User: What is the target, and where does the binder sit on it? These are the sequences.

Target: MKLTHQLPPKLKAIREKIIPILKPYTKWIALFGSMARGESTHDSDIDILVALKPIGERPVLGFTWFTFPDKLEKVLGCKVDLITDKGMSPYMRLHIEKDLVMLYEEK

Starting minibinder, 71 residues: MILRFEEDGFFIEFEVDEDGNIMVIFGKPEYMPIIAKVIREFEIAQAKLKPKTDEELEEVFKEVIRRVLNQ

Predicted starting complex, target first:
Amino acid sequence: MKLTHQLPPKLKAIREKIIPILKPYTKWIALFGSMARGESTHDSDIDILVALKPIGERPVLGFTWFTFPDKLEKVLGCKVDLITDKGMSPYMRLHIEKDLVMLYEEK
Amino acid sequence: MILRFEEDGFFIEFEVDEDGNIMVIFGKPEYMPIIAKVIREFEIAQAKLKPKTDEELEEVFKEVIRRVLNQ
């Protein structure tokens, strides 16, 4: 295990607030957009990409998934865009893939 | 993929990812209690039936909606 790729303090703080909400449902969590590129301002949106655990291998999400952007906004203090890796459009994936910053990954 | 159901003024559409998770919901606000039940039952049905194809997933979707609307 190497510690050469530590998160900046701002992203580490974001991770600490995101993990309790999203970890039970996800294989991994990443940031993209201006926050991931280090180009954020105080009021920048936070763009989150997740890989969900398979259906049947996680707690039932149901409508709860659609409440997460509001919950995350409350703990983070800014608007949140939340999308799955499988639901992201091909155009958006090409645009953001090189900028992803991993916050959490199981295993 | 897009899963769409429309009958007798009831309309629901789900955009789903490749694993069957619902990413976007379209429907009339007055039907939200019914739609929320469909969302939950659809996830439960997928876990039980484990559809392997888009056609199978669409069949699960329609069956769940008809069941919810008929109680």

Expert: The target is a bacterial protein containing a polymerase beta nucleotidyltransferase domain. Its site includes a loop bearing Ile55, Arg58, Val60, Leu61 and Gly62, the helical residues Phe63, Phe66 and Lys86, and the strand residues Leu52 and Thr84. All structures and outcomes here are computed predictions, untested by experiment.

User: Should the binder swap p.Gly20Glu be avoided?

Expert: Yes, predicted binding drops sharply. Gly20 lies in a binder loop and just grazes the target's Ile55, while the glutamate variant cannot be placed reliably on the target. The loop may need glycine's small size or its unusual backbone freedom.

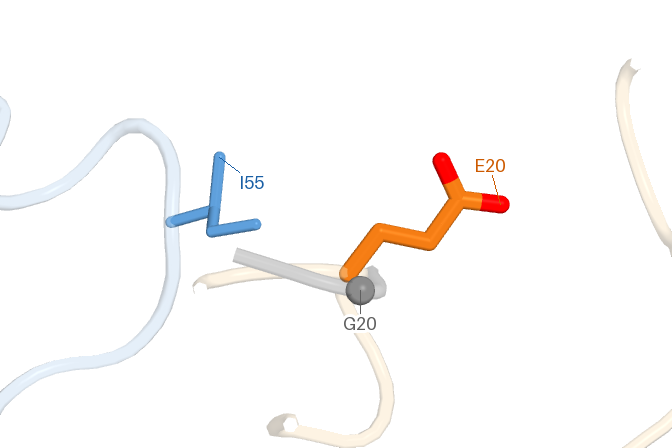
The p.Gly20Glu swap near target Ile55, with the old binder laid onto the new pose, the old residue gray, the new one orange and the target blue. These views use one predicted model apiece and draw its polar contacts as dashes; the text follows the consensus of the predictions, so the two can differ.

User: Is binding to the target worse or better with p.Glu43Asp?

Expert: Far worse, in the prediction. From the binder's first helix, Glu43 forms a salt bridge with target Arg58, lies against Val60 and Leu61, and hydrogen-bonds to the backbone of Leu61 and Gly62. Aspartate yields no dependable binding arrangement. It keeps the charge but is one carbon shorter, so it probably cannot reach those partners together.

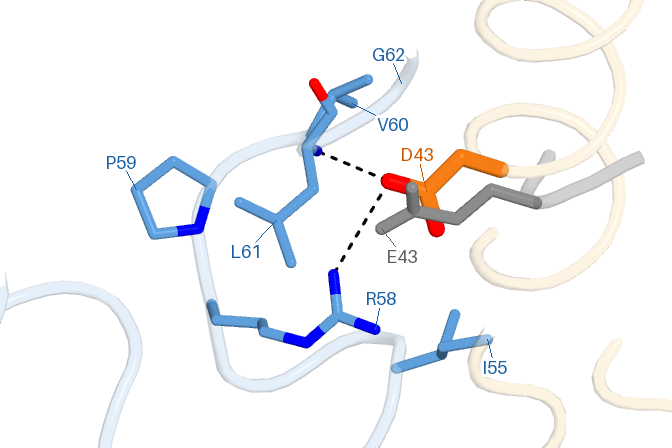
The p.Glu43Asp swap with target residues including Arg58, Val60, Leu61 and Gly62.

User: If p.Ile22Phe were made, would binding suffer?

Expert: Yes, it is expected to suffer badly. Ile22, in a binder loop, rests against the target's Phe66, and with phenylalanine the binder's placement becomes uncertain. Both side chains are hydrophobic, which suggests that the larger, rigid ring is a poor fit for the space.

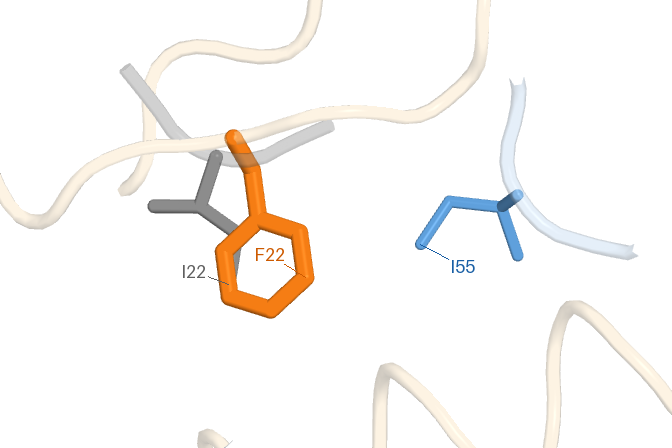
The p.Ile22Phe swap near target Ile55, with the old binder overlaid on the new pose.

User: Should p.Met23Leu be avoided?

Expert: Yes, modelled binding falls steeply. Met23, on the binder's third strand, lies against target Thr84, whereas the leucine variant has no trustworthy pose. Methionine is slender and flexible, and may settle where a branched side chain cannot.

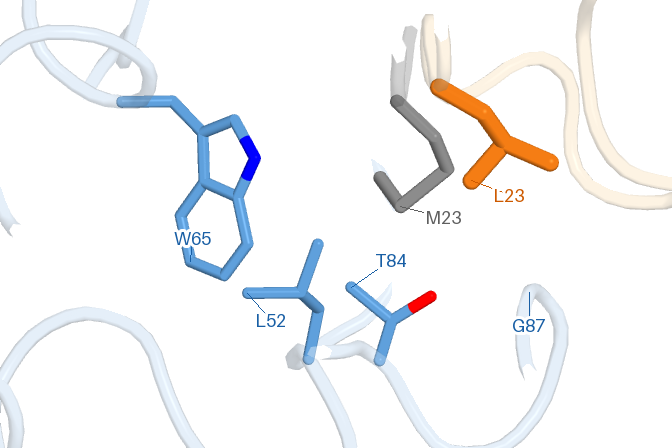
The p.Met23Leu swap among target Leu52, Trp65, Thr84 and Gly87.

User: Is binding worse or better with p.Asp19Leu?

Expert: Much worse, as computed. The binder's loop residue Asp19 sits against target Lys86, and leucine leaves the complex poorly defined. A likely cost is losing a negative charge beside the lysine while putting a greasy group in a polar spot.

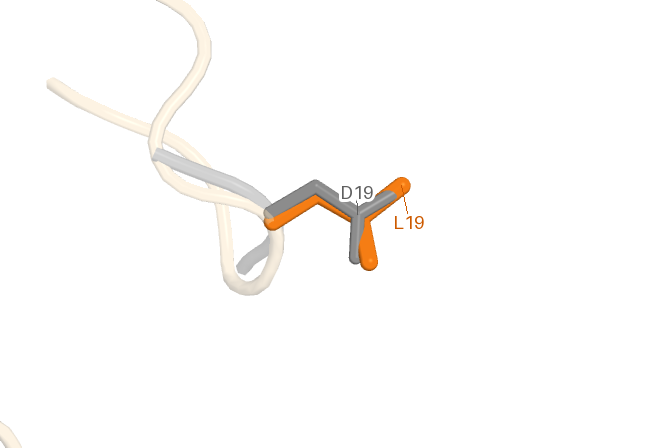
The p.Asp19Leu swap, with the old binder laid onto the new pose and no target residue near enough to draw.

User: Would binding suffer if p.Asp17Glu were made?

Expert: Yes, the predicted loss is large. Asp17, also in a binder loop, hydrogen-bonds to the target's Thr84 and touches Lys86. No reliable pose emerges with glutamate. Since the charge is unchanged, the extra length is the probable trouble.

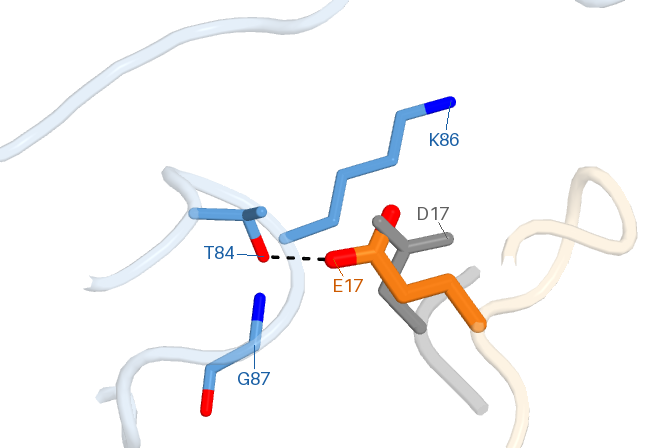
The p.Asp17Glu swap beside target Thr84, Lys86 and Gly87.

User: Is p.Ile25Thr a swap to avoid?

Expert: Yes, binding is predicted to be far weaker. Ile25, on the binder's third strand, nestles against target Phe63 and Phe66, and the threonine variant cannot be positioned with confidence. A smaller, polar side chain presumably covers those rings poorly. The starting sequence remains the best design so far.

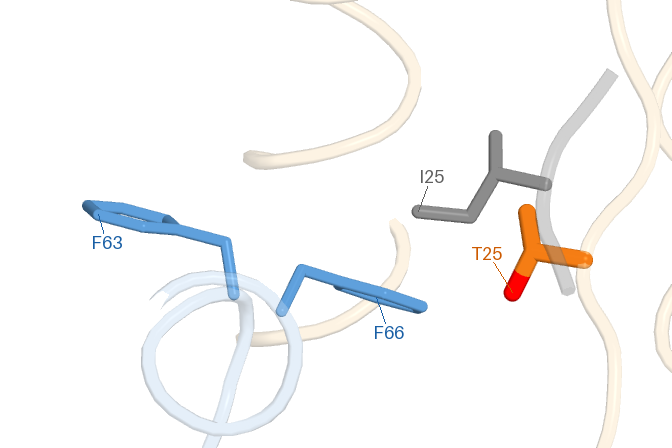
The p.Ile25Thr swap with target Phe63 and Phe66.

User: Is binding worse or better with p.Val24Lys?

Expert: Better, according to the prediction. Valine and lysine alike only skim target Phe66 from this position on the binder's third strand, so the contacts do not explain the gain. Lysine may simply suit a partly exposed spot. This variant becomes the best design so far, and Lys24 is carried forward.

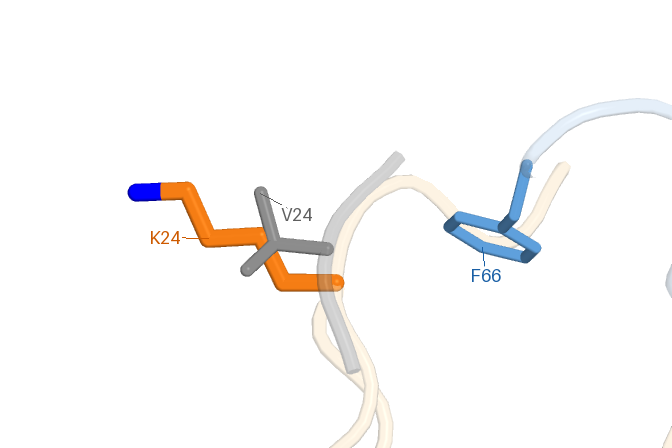
The p.Val24Lys swap near target Phe66.

User: If p.Phe26Gln were added, would binding suffer?

Expert: No, it is expected to hold about steady. Neither residue makes a lasting contact with the target from this part of the binder's third strand, which may be why such a different side chain is tolerated. The best design so far keeps Phe26.

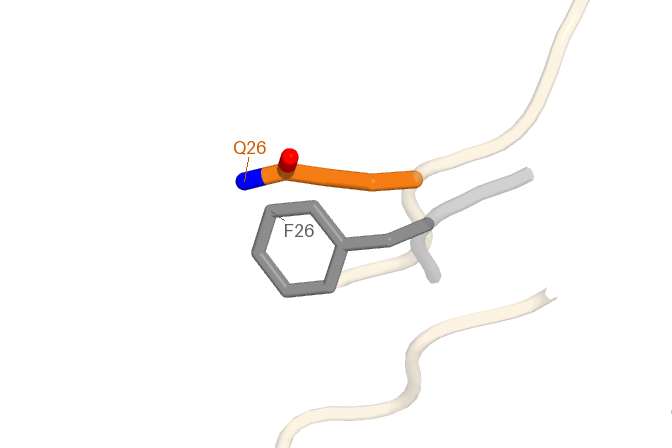
The p.Phe26Gln swap, with no target residue close enough to show.

User: Should p.Gly20Ile be avoided?

Expert: Yes, computed binding falls far below that of the best design so far. Like glycine, isoleucine in this binder loop only brushes target Ile55. The added hydrophobic bulk earns no real packing and may strain the loop.

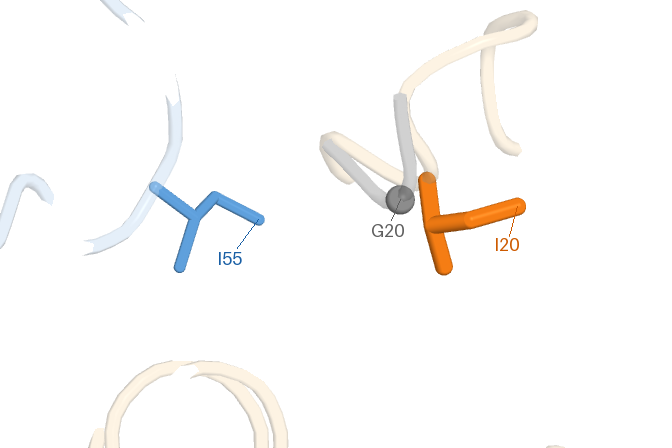
The p.Gly20Ile swap beside target Ile55.

User: And is binding worse or better with p.Gly20Val?

Expert: Far worse, the prediction says. Valine also makes only glancing contact with target Ile55, and although the binder's Glu43 now leans on Ile55, that does not compensate. With glutamate, isoleucine and valine all faring poorly, the loop probably depends on a shape or tight clearance that glycine allows. Gly20 stays.

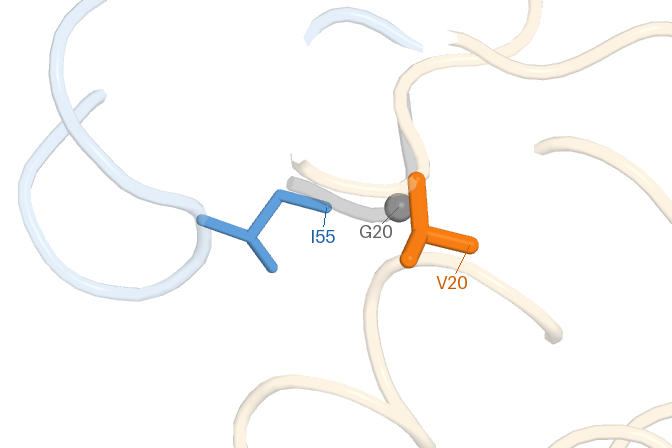
The p.Gly20Val swap beside target Ile55.

User: If p.Ile44Glu were made, would binding suffer?

Expert: Yes, modelled binding weakens. Both residues, on the binder's first helix, lie at the very edge of contact with target Val60, so the contacts reveal little. A charge may be less welcome than a hydrocarbon near that valine. Ile44 is retained.

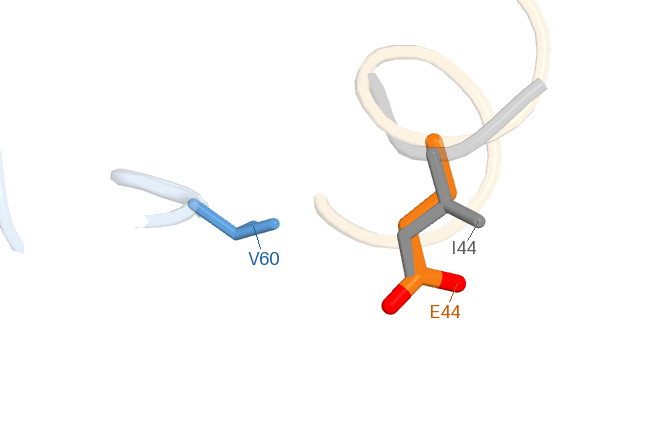
The p.Ile44Glu swap near target Val60.

User: Should p.Arg40Asp be avoided?

Expert: No, it boosts predicted binding. Arg40, on the binder's first helix, lies against target Val60, whereas aspartate hydrogen-bonds to the backbone of target Phe63. A short carboxylate is well suited to accepting a bond from a backbone amide. The binder's Ala36 also comes against Phe63, and its Glu43 against target Ile55, suggesting a more snugly seated helix. The best design so far now carries Lys24 and Asp40.

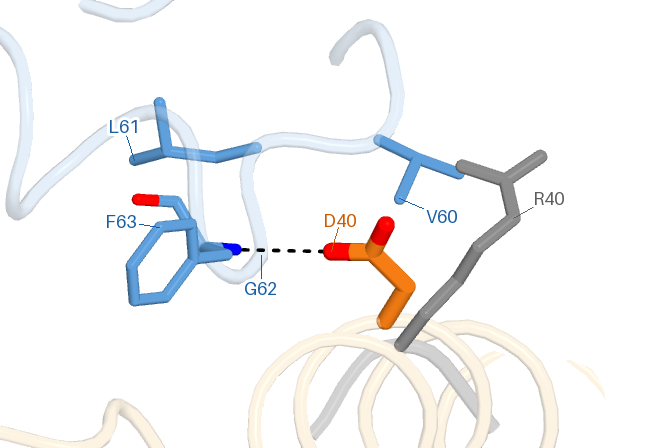
The p.Arg40Asp swap with target Val60, Leu61, Gly62 and Phe63.

User: Is binding worse or better with p.Glu43Leu?

Expert: Worse by a wide margin, as modelled. The binder's Glu43 touches target Ile55, Val60 and Leu61, which might seem good company for leucine, yet the variant has no dependable pose. Leucine can neither pair with target Arg58 nor hydrogen-bond through its side chain to the loop backbone, and those losses probably dominate.

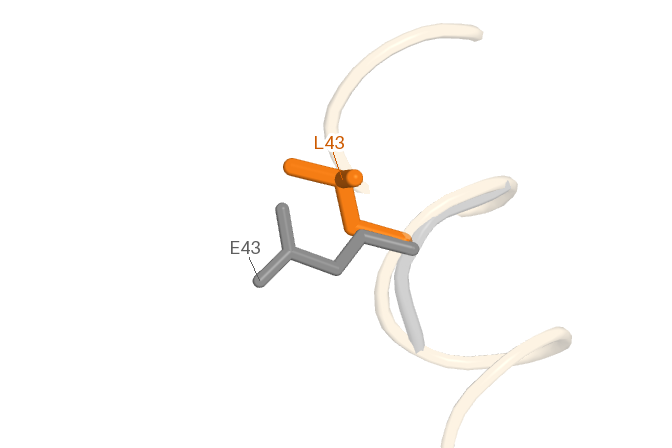
The p.Glu43Leu swap, with the old binder overlaid on the new pose and no target residue within drawing range.

User: If p.Ile39Ala were made, would binding suffer?

Expert: No, it is actually predicted to improve. Alanine, on the binder's first helix, meets target Gly62 and Phe63 just as isoleucine does. Elsewhere, binder Asp40 gains contact with target Val60, while binder Asp17 stops touching target Lys86. The smaller side chain may let the helix settle closer to the target loop. Ala39 joins Lys24 and Asp40 in the best design so far.

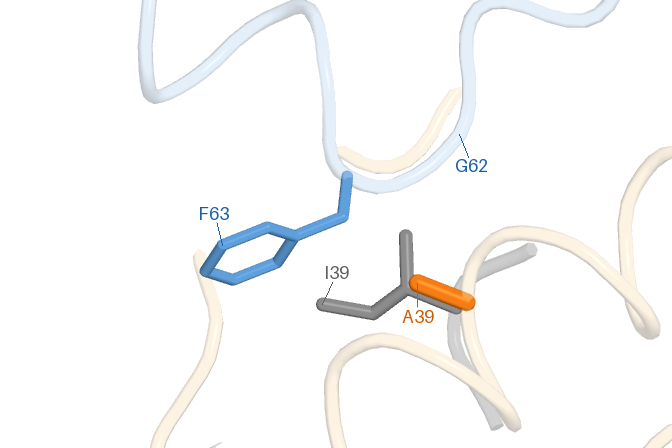
The p.Ile39Ala swap against target Gly62 and Phe63.

User: Should p.Glu43Arg be avoided?

Expert: Yes, expected binding plunges. Glutamate ties the binder's helix to target Arg58 and the backbone of Leu61 and Gly62, while arginine gives no credible placement. Its positive charge probably repels Arg58, and it cannot replace glutamate as a hydrogen-bond acceptor. Together with aspartate and leucine, it points to a need for both negative charge and reach.

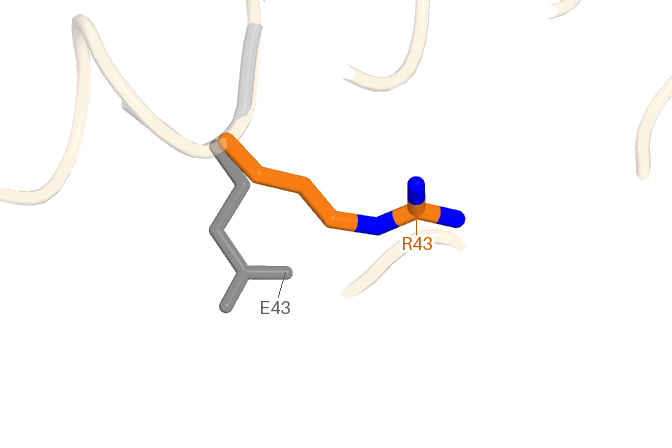
The p.Glu43Arg swap, with the old binder laid onto the new pose and no target residue near enough to appear.

User: Which design comes out best overall?

Expert: The one carrying p.Val24Lys/p.Ile39Ala/p.Arg40Asp. It is predicted to bind far better than the start, and its interface is modelled with confidence.

Final sequence: MILRFEEDGFFIEFEVDEDGNIMKIFGKPEYMPIIAKVADEFEIAQAKLKPKTDEELEEVFKEVIRRVLNQ

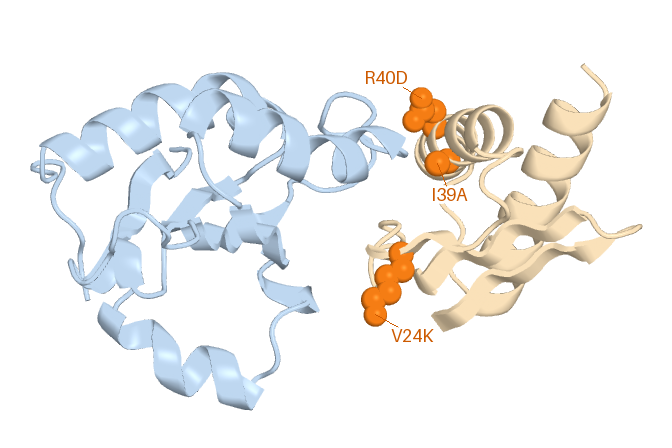
The whole final complex, with the target pale blue, the binder pale orange and the side chains that differ from the start as orange spheres.

User: What does this target want from a binder?

Expert: The predictions favor a helix that offers acidic side chains to the target's loop and adjoining backbone. Binder Glu43 pairs with Arg58 and bonds to the backbone of Leu61 and Gly62, while binder Asp40 bonds to that of Phe63. Nearby on the binder, small alanines at 36 and 39 fit against target Phe63, and hydrophobic Ile44 meets target Val60.

They also favor nonpolar side chains of particular shapes: binder Ile22 and Ile25 against the target's aromatic patch, and flexible Met23 against target Thr84. The binder's loop does best with Asp17, Asp19 and Gly20 intact, and in the final design its Glu18 and Asp19 form salt bridges with target Lys86. At the margins, lysine is preferred to valine at binder position 24, and position 26 tolerates glutamine.

The predictions argue against replacing the binder's Gly20 or Glu43, enlarging Ile22, making Ile25 or Ile44 polar, or making Asp19 hydrophobic. Even conservative swaps deserve caution, since a change in length at 17 or 43, or in branching at 23, carries a large predicted cost.